The target was an ArnR1-like winged helix-turn-helix domain-containing protein from Archaea.

Target sequence: MSKTELNEDQRSILKALYKLAEPSGCKAIGEASQLSWRSVMGKMRGLSSQGLVEKPEKGKYIISEKGKEEIS

Starting nanobody, numbered sequentially along the chain: QVQLQESGGGLVQAGGSLRLSCAASGRDFSYLNMGWFRQAPGKEREFVAAIRSRGGSTNYADSVKGRFTISRDNAKNTVYLQMNSLKPEDTAVYYCAASYIDDFYNPKAYWGQGTQVTVSS

Modelled complex:
Amino acid sequence: MSKTELNEDQRSILKALYKLAEPSGCKAIGEASQLSWRSVMGKMRGLSSQGLVEKPEKGKYIISEKGKEEIS
Amino acid sequence: QVQLQESGGGLVQAGGSLRLSCAASGRDFSYLNMGWFRQAPGKEREFVAAIRSRGGSTNYADSVKGRFTISRDNAKNTVYLQMNSLKPEDTAVYYCAASYIDDFYNPKAYWGQGTQVTVSS
Repeated sequence: MSKTELNEDQRSILKALYKLAEPSGCKAIGEASQLSWRSVMGKMRGLSSQGLVEKPEKGKYIISEKGKEEIS
Repeated sequence: QVQLQESGGGLVQAGGSLRLSCAASGRDFSYLNMGWFRQAPGKEREFVAAIRSRGGSTNYADSVKGRFTISRDNAKNTVYLQMNSLKPEDTAVYYCAASYIDDFYNPKAYWGQGTQVTVSS
């Protein structure tokens, strides 16, 4: 299986980014994923290092192609 | 905000070719999935072709496979649709679309104004 070892919060963040469908900050992601913005911010380095999110603008994230595969 | 402008439409005889261009402005084009859709009078808008933001993988509607080619030039923020072996059934307004996700039917997708392609016999 190609699934990465993601916990439930990380999956919720990826699903939120997909639903938002635009570059989004940690507050918007938190609202869409039912997580505090601090929890979202704390997970972004890990998601980015795994290539699951990208940062097209300062403070804003999108789901990457690899990230989309993890939640499909 | 992303703005999209199509060009290259026109009148062409069956069997002919046209190349459509779509210039994108605003945000970094390299993060956007790009697509072409078309709509003939009285019909629903239908998918034609798409090209992914990274890696450039492509996808085509069955009705255009082997005749149409989508490509992108990230340095020029432009996507192209090369249309060969055109048929009267290809007559439509062609729309360029852009999205950060694979589903162009989301509320955040961007759409151009459209360019008319007319294929006569």

All structures and binding outcomes here were predicted by computation, and none was measured.

Given R54H in CDR2, the model expected improved binding. The binder's Arg54 had formed a salt bridge with the target's Glu54, whereas histidine made a hydrogen bond to it, so a shorter polar side chain apparently sufficed. A close approach of like charges, between the binder's Asp102 and the target's Glu65, also disappeared. This variant became the incumbent, the design to beat.

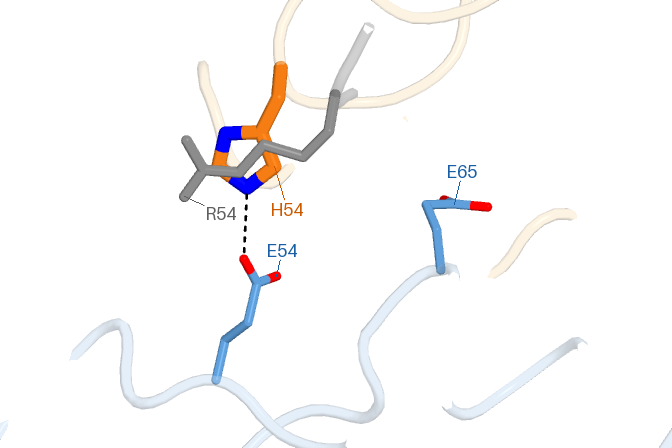
R54H near the target's Glu54 and Glu65, with the old side chain gray, the new one orange and target residues blue. Each close-up shows one of several predicted models, with close polar atoms joined by dashes; the text counts only contacts that most of the models share.

The variant with D28A in CDR1 and D102T in CDR3 was predicted to bind better than the incumbent. The binder's Asp28 had sat near the target's similarly charged Glu57, while alanine just grazed the target's Pro56. Threonine gave up Asp102's hydrogen bond to the target's Tyr18 and found no consistent partner. Relief of repulsion may have helped, but neither substitution could be credited alone. Both were carried forward.

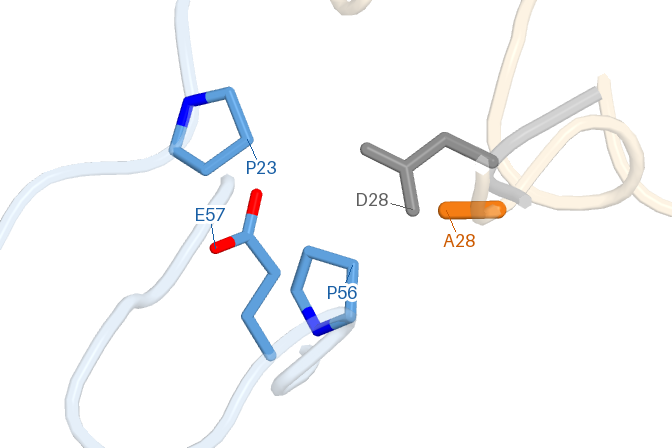
D28A with the target's Pro23, Pro56 and Glu57.

By the model's reckoning, the T102R variant was a far weaker binder than the incumbent. Arginine reached the target's Glu65 but brought a positive charge close to its Lys68, a plausible source of repulsion. The binder's Arg27 also lost its salt bridge to the target's Glu57. Thr102 stayed.

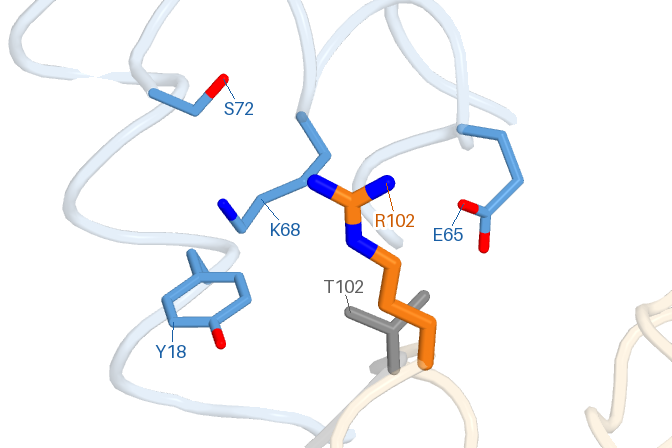
T102R among the target's Tyr18, Glu65, Lys68 and Ser72.

Once K108A was made in CDR3, the predicted grip was much looser than the incumbent's. Lysine had lain against the target's Ala21 and Glu22 and formed a salt bridge with the latter. Alanine kept only the Ala21 contact, and the binder's Asn106 lost its own contact there. Lysine's reach and charge both seemed useful, and it was retained.

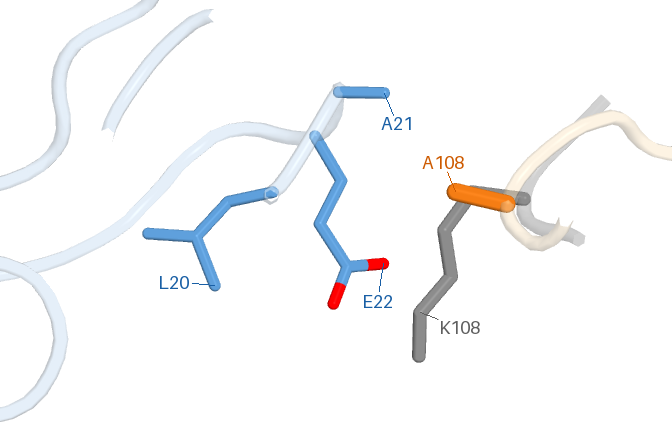
K108A beside the target's Leu20, Ala21 and Glu22.

For the N33Y variant, altered in CDR1, predicted affinity declined sharply. Neither side chain touched the target consistently, although the binder's Asn106 again left the target's Ala21. The contacts did not explain so large a drop, and the substitution was discarded.

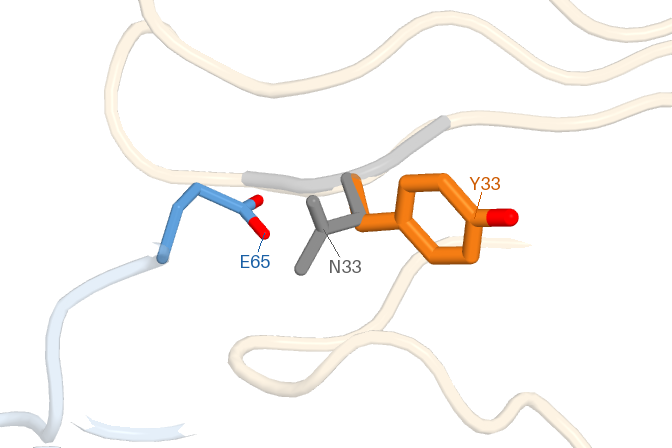
N33Y and the target's Glu65.

Given Y100R and I101T together in CDR3, the model expected greatly diminished binding. The binder's Tyr100 had rested on the target's Pro23 and Ile62, and its Ile101 on the target's Tyr18 and Ala21. The variant could not be placed reliably on the target. Charged and polar replacements presumably suited this largely nonpolar surface poorly, though their effects could not be separated. Neither was kept.

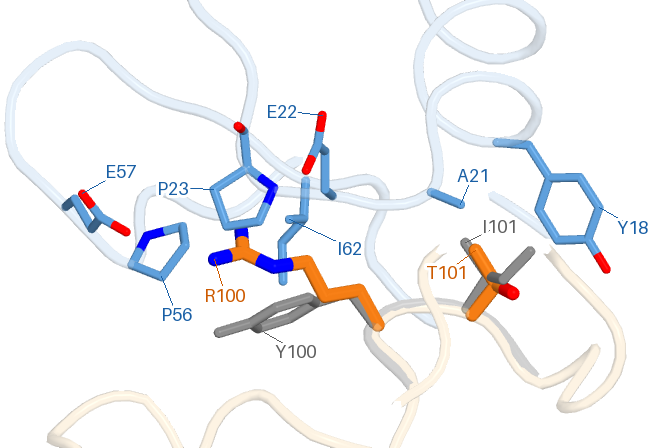
Y100R and I101T laid onto the earlier design's pose, near the target's Tyr18, Ala21, Glu22, Pro23 and Ile62.

The variant with S53N in CDR2 and N106W in CDR3 was expected to bind far worse than the incumbent. The binder's position 53 had no stable contact before or after. Tryptophan lost Asn106's contact with the target's Ala21, and the binder's Lys108 lost both its packing and its salt bridge with the target's Glu22. The bulky ring may have disturbed the loop, but S53N could also have contributed. Both were dropped.

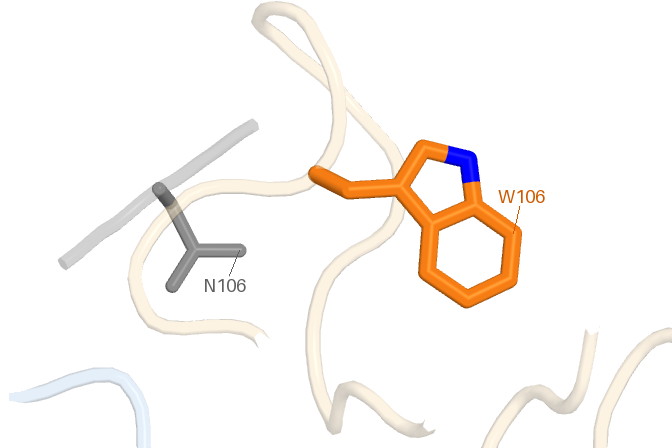
N106W, with the old binder laid onto the new pose and no target residue close enough to draw.

By the model's reckoning, the N33Q variant was a stronger binder than the incumbent. Glutamine made no lasting target contact either, so its effect appeared indirect. The binder's Ser53 gained hydrogen bonds to the target's Glu65, one involving backbone, and its Tyr100 gained contact with the target's Ala21. Meanwhile, the binder's Arg27 lost its salt bridge to Glu57, and Asn106 eased away from Ala21. A flexible amide may have let the loops settle in a way that tyrosine's ring had not. This variant became the incumbent.

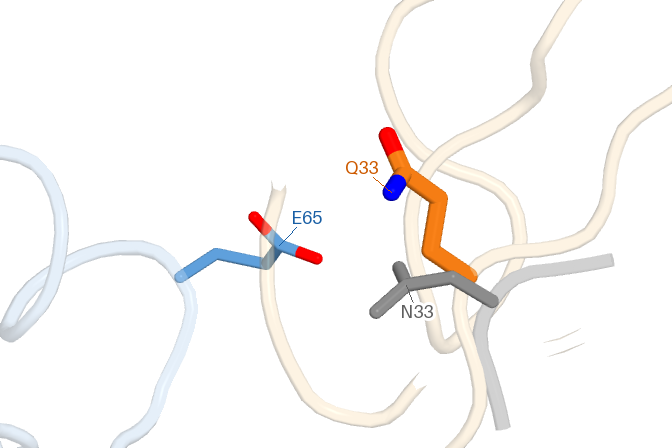
N33Q and the target's Glu65.

Once Y100I was made, the modelled grip was far looser than the incumbent's. Isoleucine preserved the contacts with the target's Ala21, Glu22 and Ile62 and a backbone hydrogen bond to its Lys68, but missed Pro23. Aromatic rings often stack well against proline, which suggested that this site needed tyrosine's broad face as well as its nonpolar character. Tyr100 stayed.

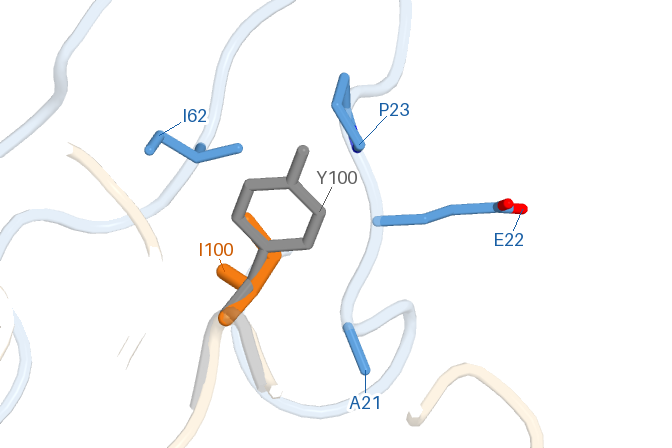
Y100I against the target's Ala21, Glu22, Pro23 and Ile62.

For the variant combining H54F and I101S, predicted affinity fell steeply. Histidine had both touched and hydrogen-bonded to the target's Glu54, and phenylalanine's side chain could not supply that bond. Serine offered little of the nonpolar bulk that isoleucine had set against the target's Tyr18 and Ala21. No dependable complex emerged, and either substitution could have been responsible. The incumbent stood.

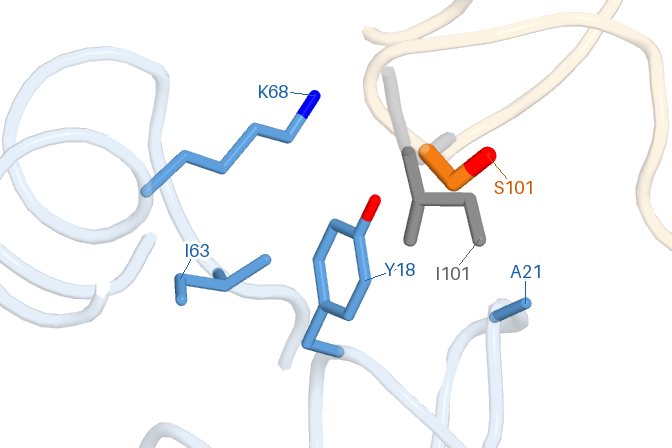
I101S near the target's Tyr18, Ala21, Ile63 and Lys68.

Given I101D alone, the model expected much weaker binding. It found no convincing placement for the variant, so new contacts could not be read. Aspartate put a charge where isoleucine had covered the target's Tyr18 and Ala21, and burying a charge costs favorable interactions with water. This isolated change supported a need for nonpolar bulk at the binder's position 101, and Ile101 was kept.

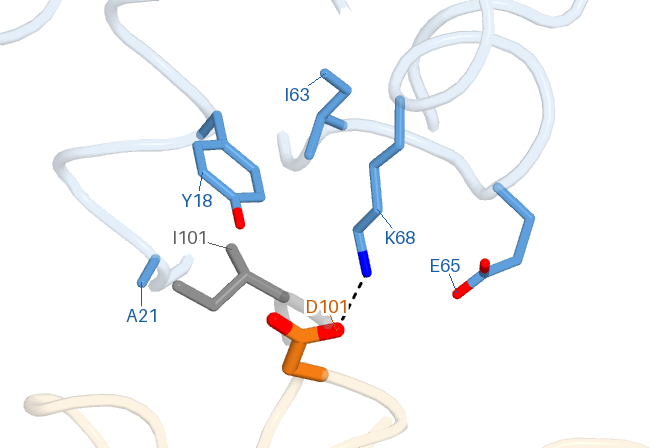
I101D with the target's Tyr18, Ala21, Ile63, Glu65 and Lys68.

The S53N variant, this time with no other substitution, was predicted to bind far worse than the incumbent. Serine's packing and hydrogen bonds with the target's Glu65 gave way to a faint contact with its Glu54. The binder's Tyr100 also lost the target's Ala21 and its backbone bond to Lys68, while Thr102 lost the contact it had by now made with the target's Tyr18. The larger asparagine seemed to fit poorly enough to unsettle CDR3 too. Ser53 remained.

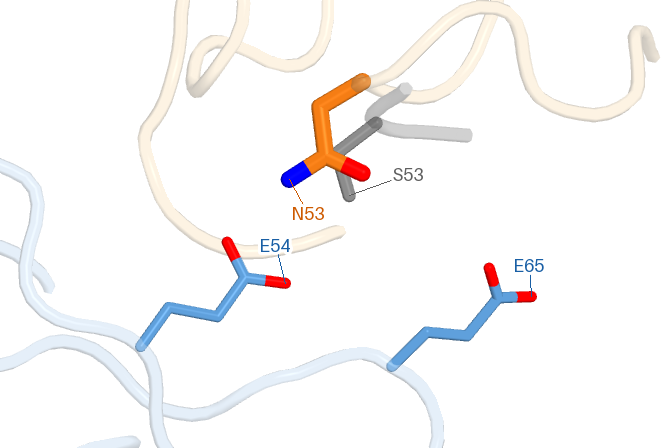
S53N with the target's Glu54 and Glu65.

By the model's reckoning, the variant with Y31A in CDR1 and T102P was a much weaker binder than the incumbent. Tyr31 had spanned the target's Glu54, Pro56 and Ile62, whereas alanine reached only Pro56. Proline exchanged Thr102's contact with the target's Tyr18 for contacts with Glu65 and Lys68. Elsewhere, Arg27 regained its salt bridge, Ile101 met the target's Ile63 and Asp103 hydrogen-bonded to Tyr18, but Ser53 lost its bonds to Glu65 and Tyr100 left Ala21. The missing ring, a stiffened loop or both may have outweighed the gains. Neither substitution was adopted.

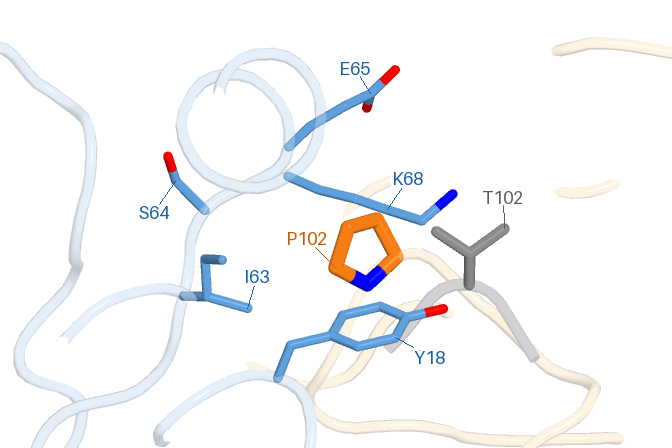
T102P among the target's Tyr18, Ile63, Ser64, Glu65 and Lys68.

Once Y100V and T102V were made, the expected grip was far looser than the incumbent's. The model could not settle on a bound arrangement. Valine was probably too short to reproduce Tyr100's coverage of the target's Ala21, Glu22, Pro23 and Ile62, consistent with the isoleucine result. The cost of removing threonine's hydroxyl near the target's Tyr18 remained unknown. Both were discarded.

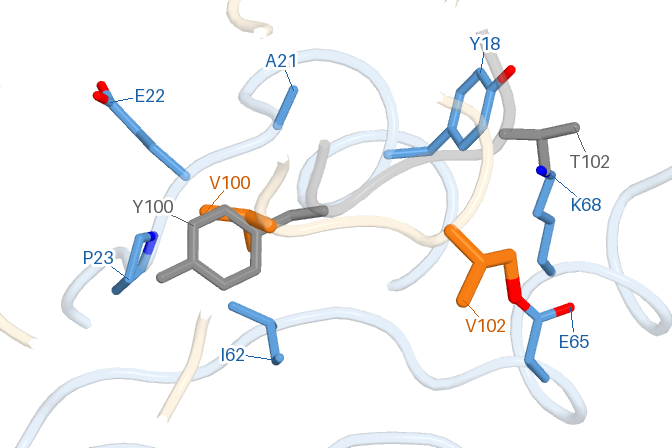
Y100V and T102V with the target's Tyr18, Ala21, Glu22, Pro23, Ile62, Glu65 and Lys68.

For the variant pairing I101T with N106D, predicted affinity dropped greatly. Its position on the target was uncertain. Threonine retained isoleucine's branching but offered less nonpolar surface to the target's Tyr18 and Ala21. The binder's Asn106 had only brushed Ala21, though a new negative charge there could also have mattered. The incumbent was unchanged.

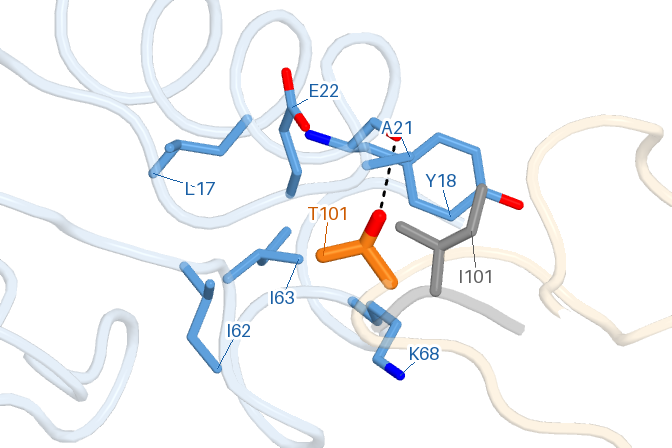
I101T near the target's Leu17, Tyr18, Ala21, Glu22, Ile62, Ile63 and Lys68.

Given H54K and Y100L, the model expected severely diminished binding. Again, no trustworthy complex was obtained. Lysine could in principle have paired with the target's Glu54, but leucine, like the other replacements for Tyr100, lacked a ring to lay across the target's Pro23 and Ile62. The pair therefore said little about lysine alone, and neither was kept.

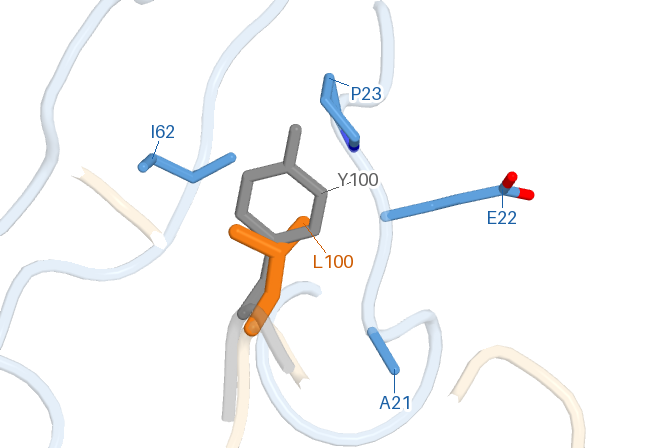
Y100L beside the target's Ala21, Glu22, Pro23 and Ile62.

The best design overall carried D28A, N33Q, R54H and D102T. It had a confidently modelled interface and was predicted to bind far better than the starting nanobody.

Final sequence: QVQLQESGGGLVQAGGSLRLSCAASGRAFSYLQMGWFRQAPGKEREFVAAIRSHGGSTNYADSVKGRFTISRDNAKNTVYLQMNSLKPEDTAVYYCAASYITDFYNPKAYWGQGTQVTVSS

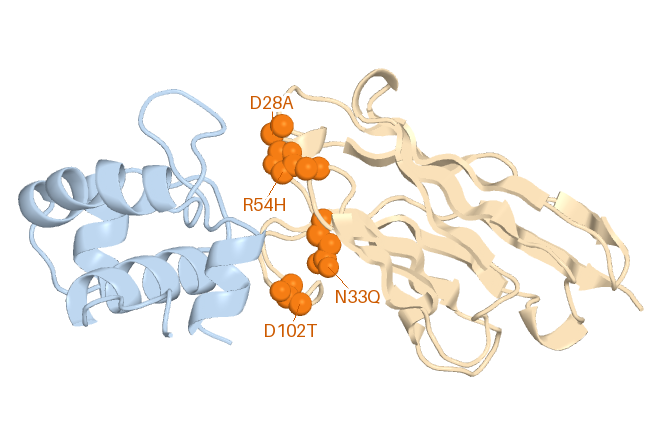
The final complex, with the target pale blue, the binder pale orange and side chains that differ from the start as orange spheres.

The predictions favored a nonpolar center supplied by CDR3: tyrosine at binder position 100 over the target's Ala21, Glu22, Pro23 and Ile62, and isoleucine at 101 against its Tyr18 and Ala21. The binder's Thr102 and, through a backbone hydrogen bond, Asp103 also engaged Tyr18. Its Tyr31 covered the target's Glu54, Pro56 and Ile62, although that residue was never changed alone.

Around this center, the favored design met the target's glutamates with positive or hydrogen-bonding side chains: Lys108 for Glu22, His54 for Glu54, a small Ser53 for Glu65, and the untested Arg52 for Glu65 and Glu69. Glutamine at binder position 33 seemed to help indirectly, while Arg27's salt bridge appeared dispensable.

The predictions argued against giving up the ring at binder position 100, placing polar or charged residues at 101, shortening Lys108, enlarging Ser53 or putting tyrosine at 33. They also favored avoiding like charges, whether a positive side chain near the target's Lys68 or, less certainly, negative ones near its Glu57 and Glu65.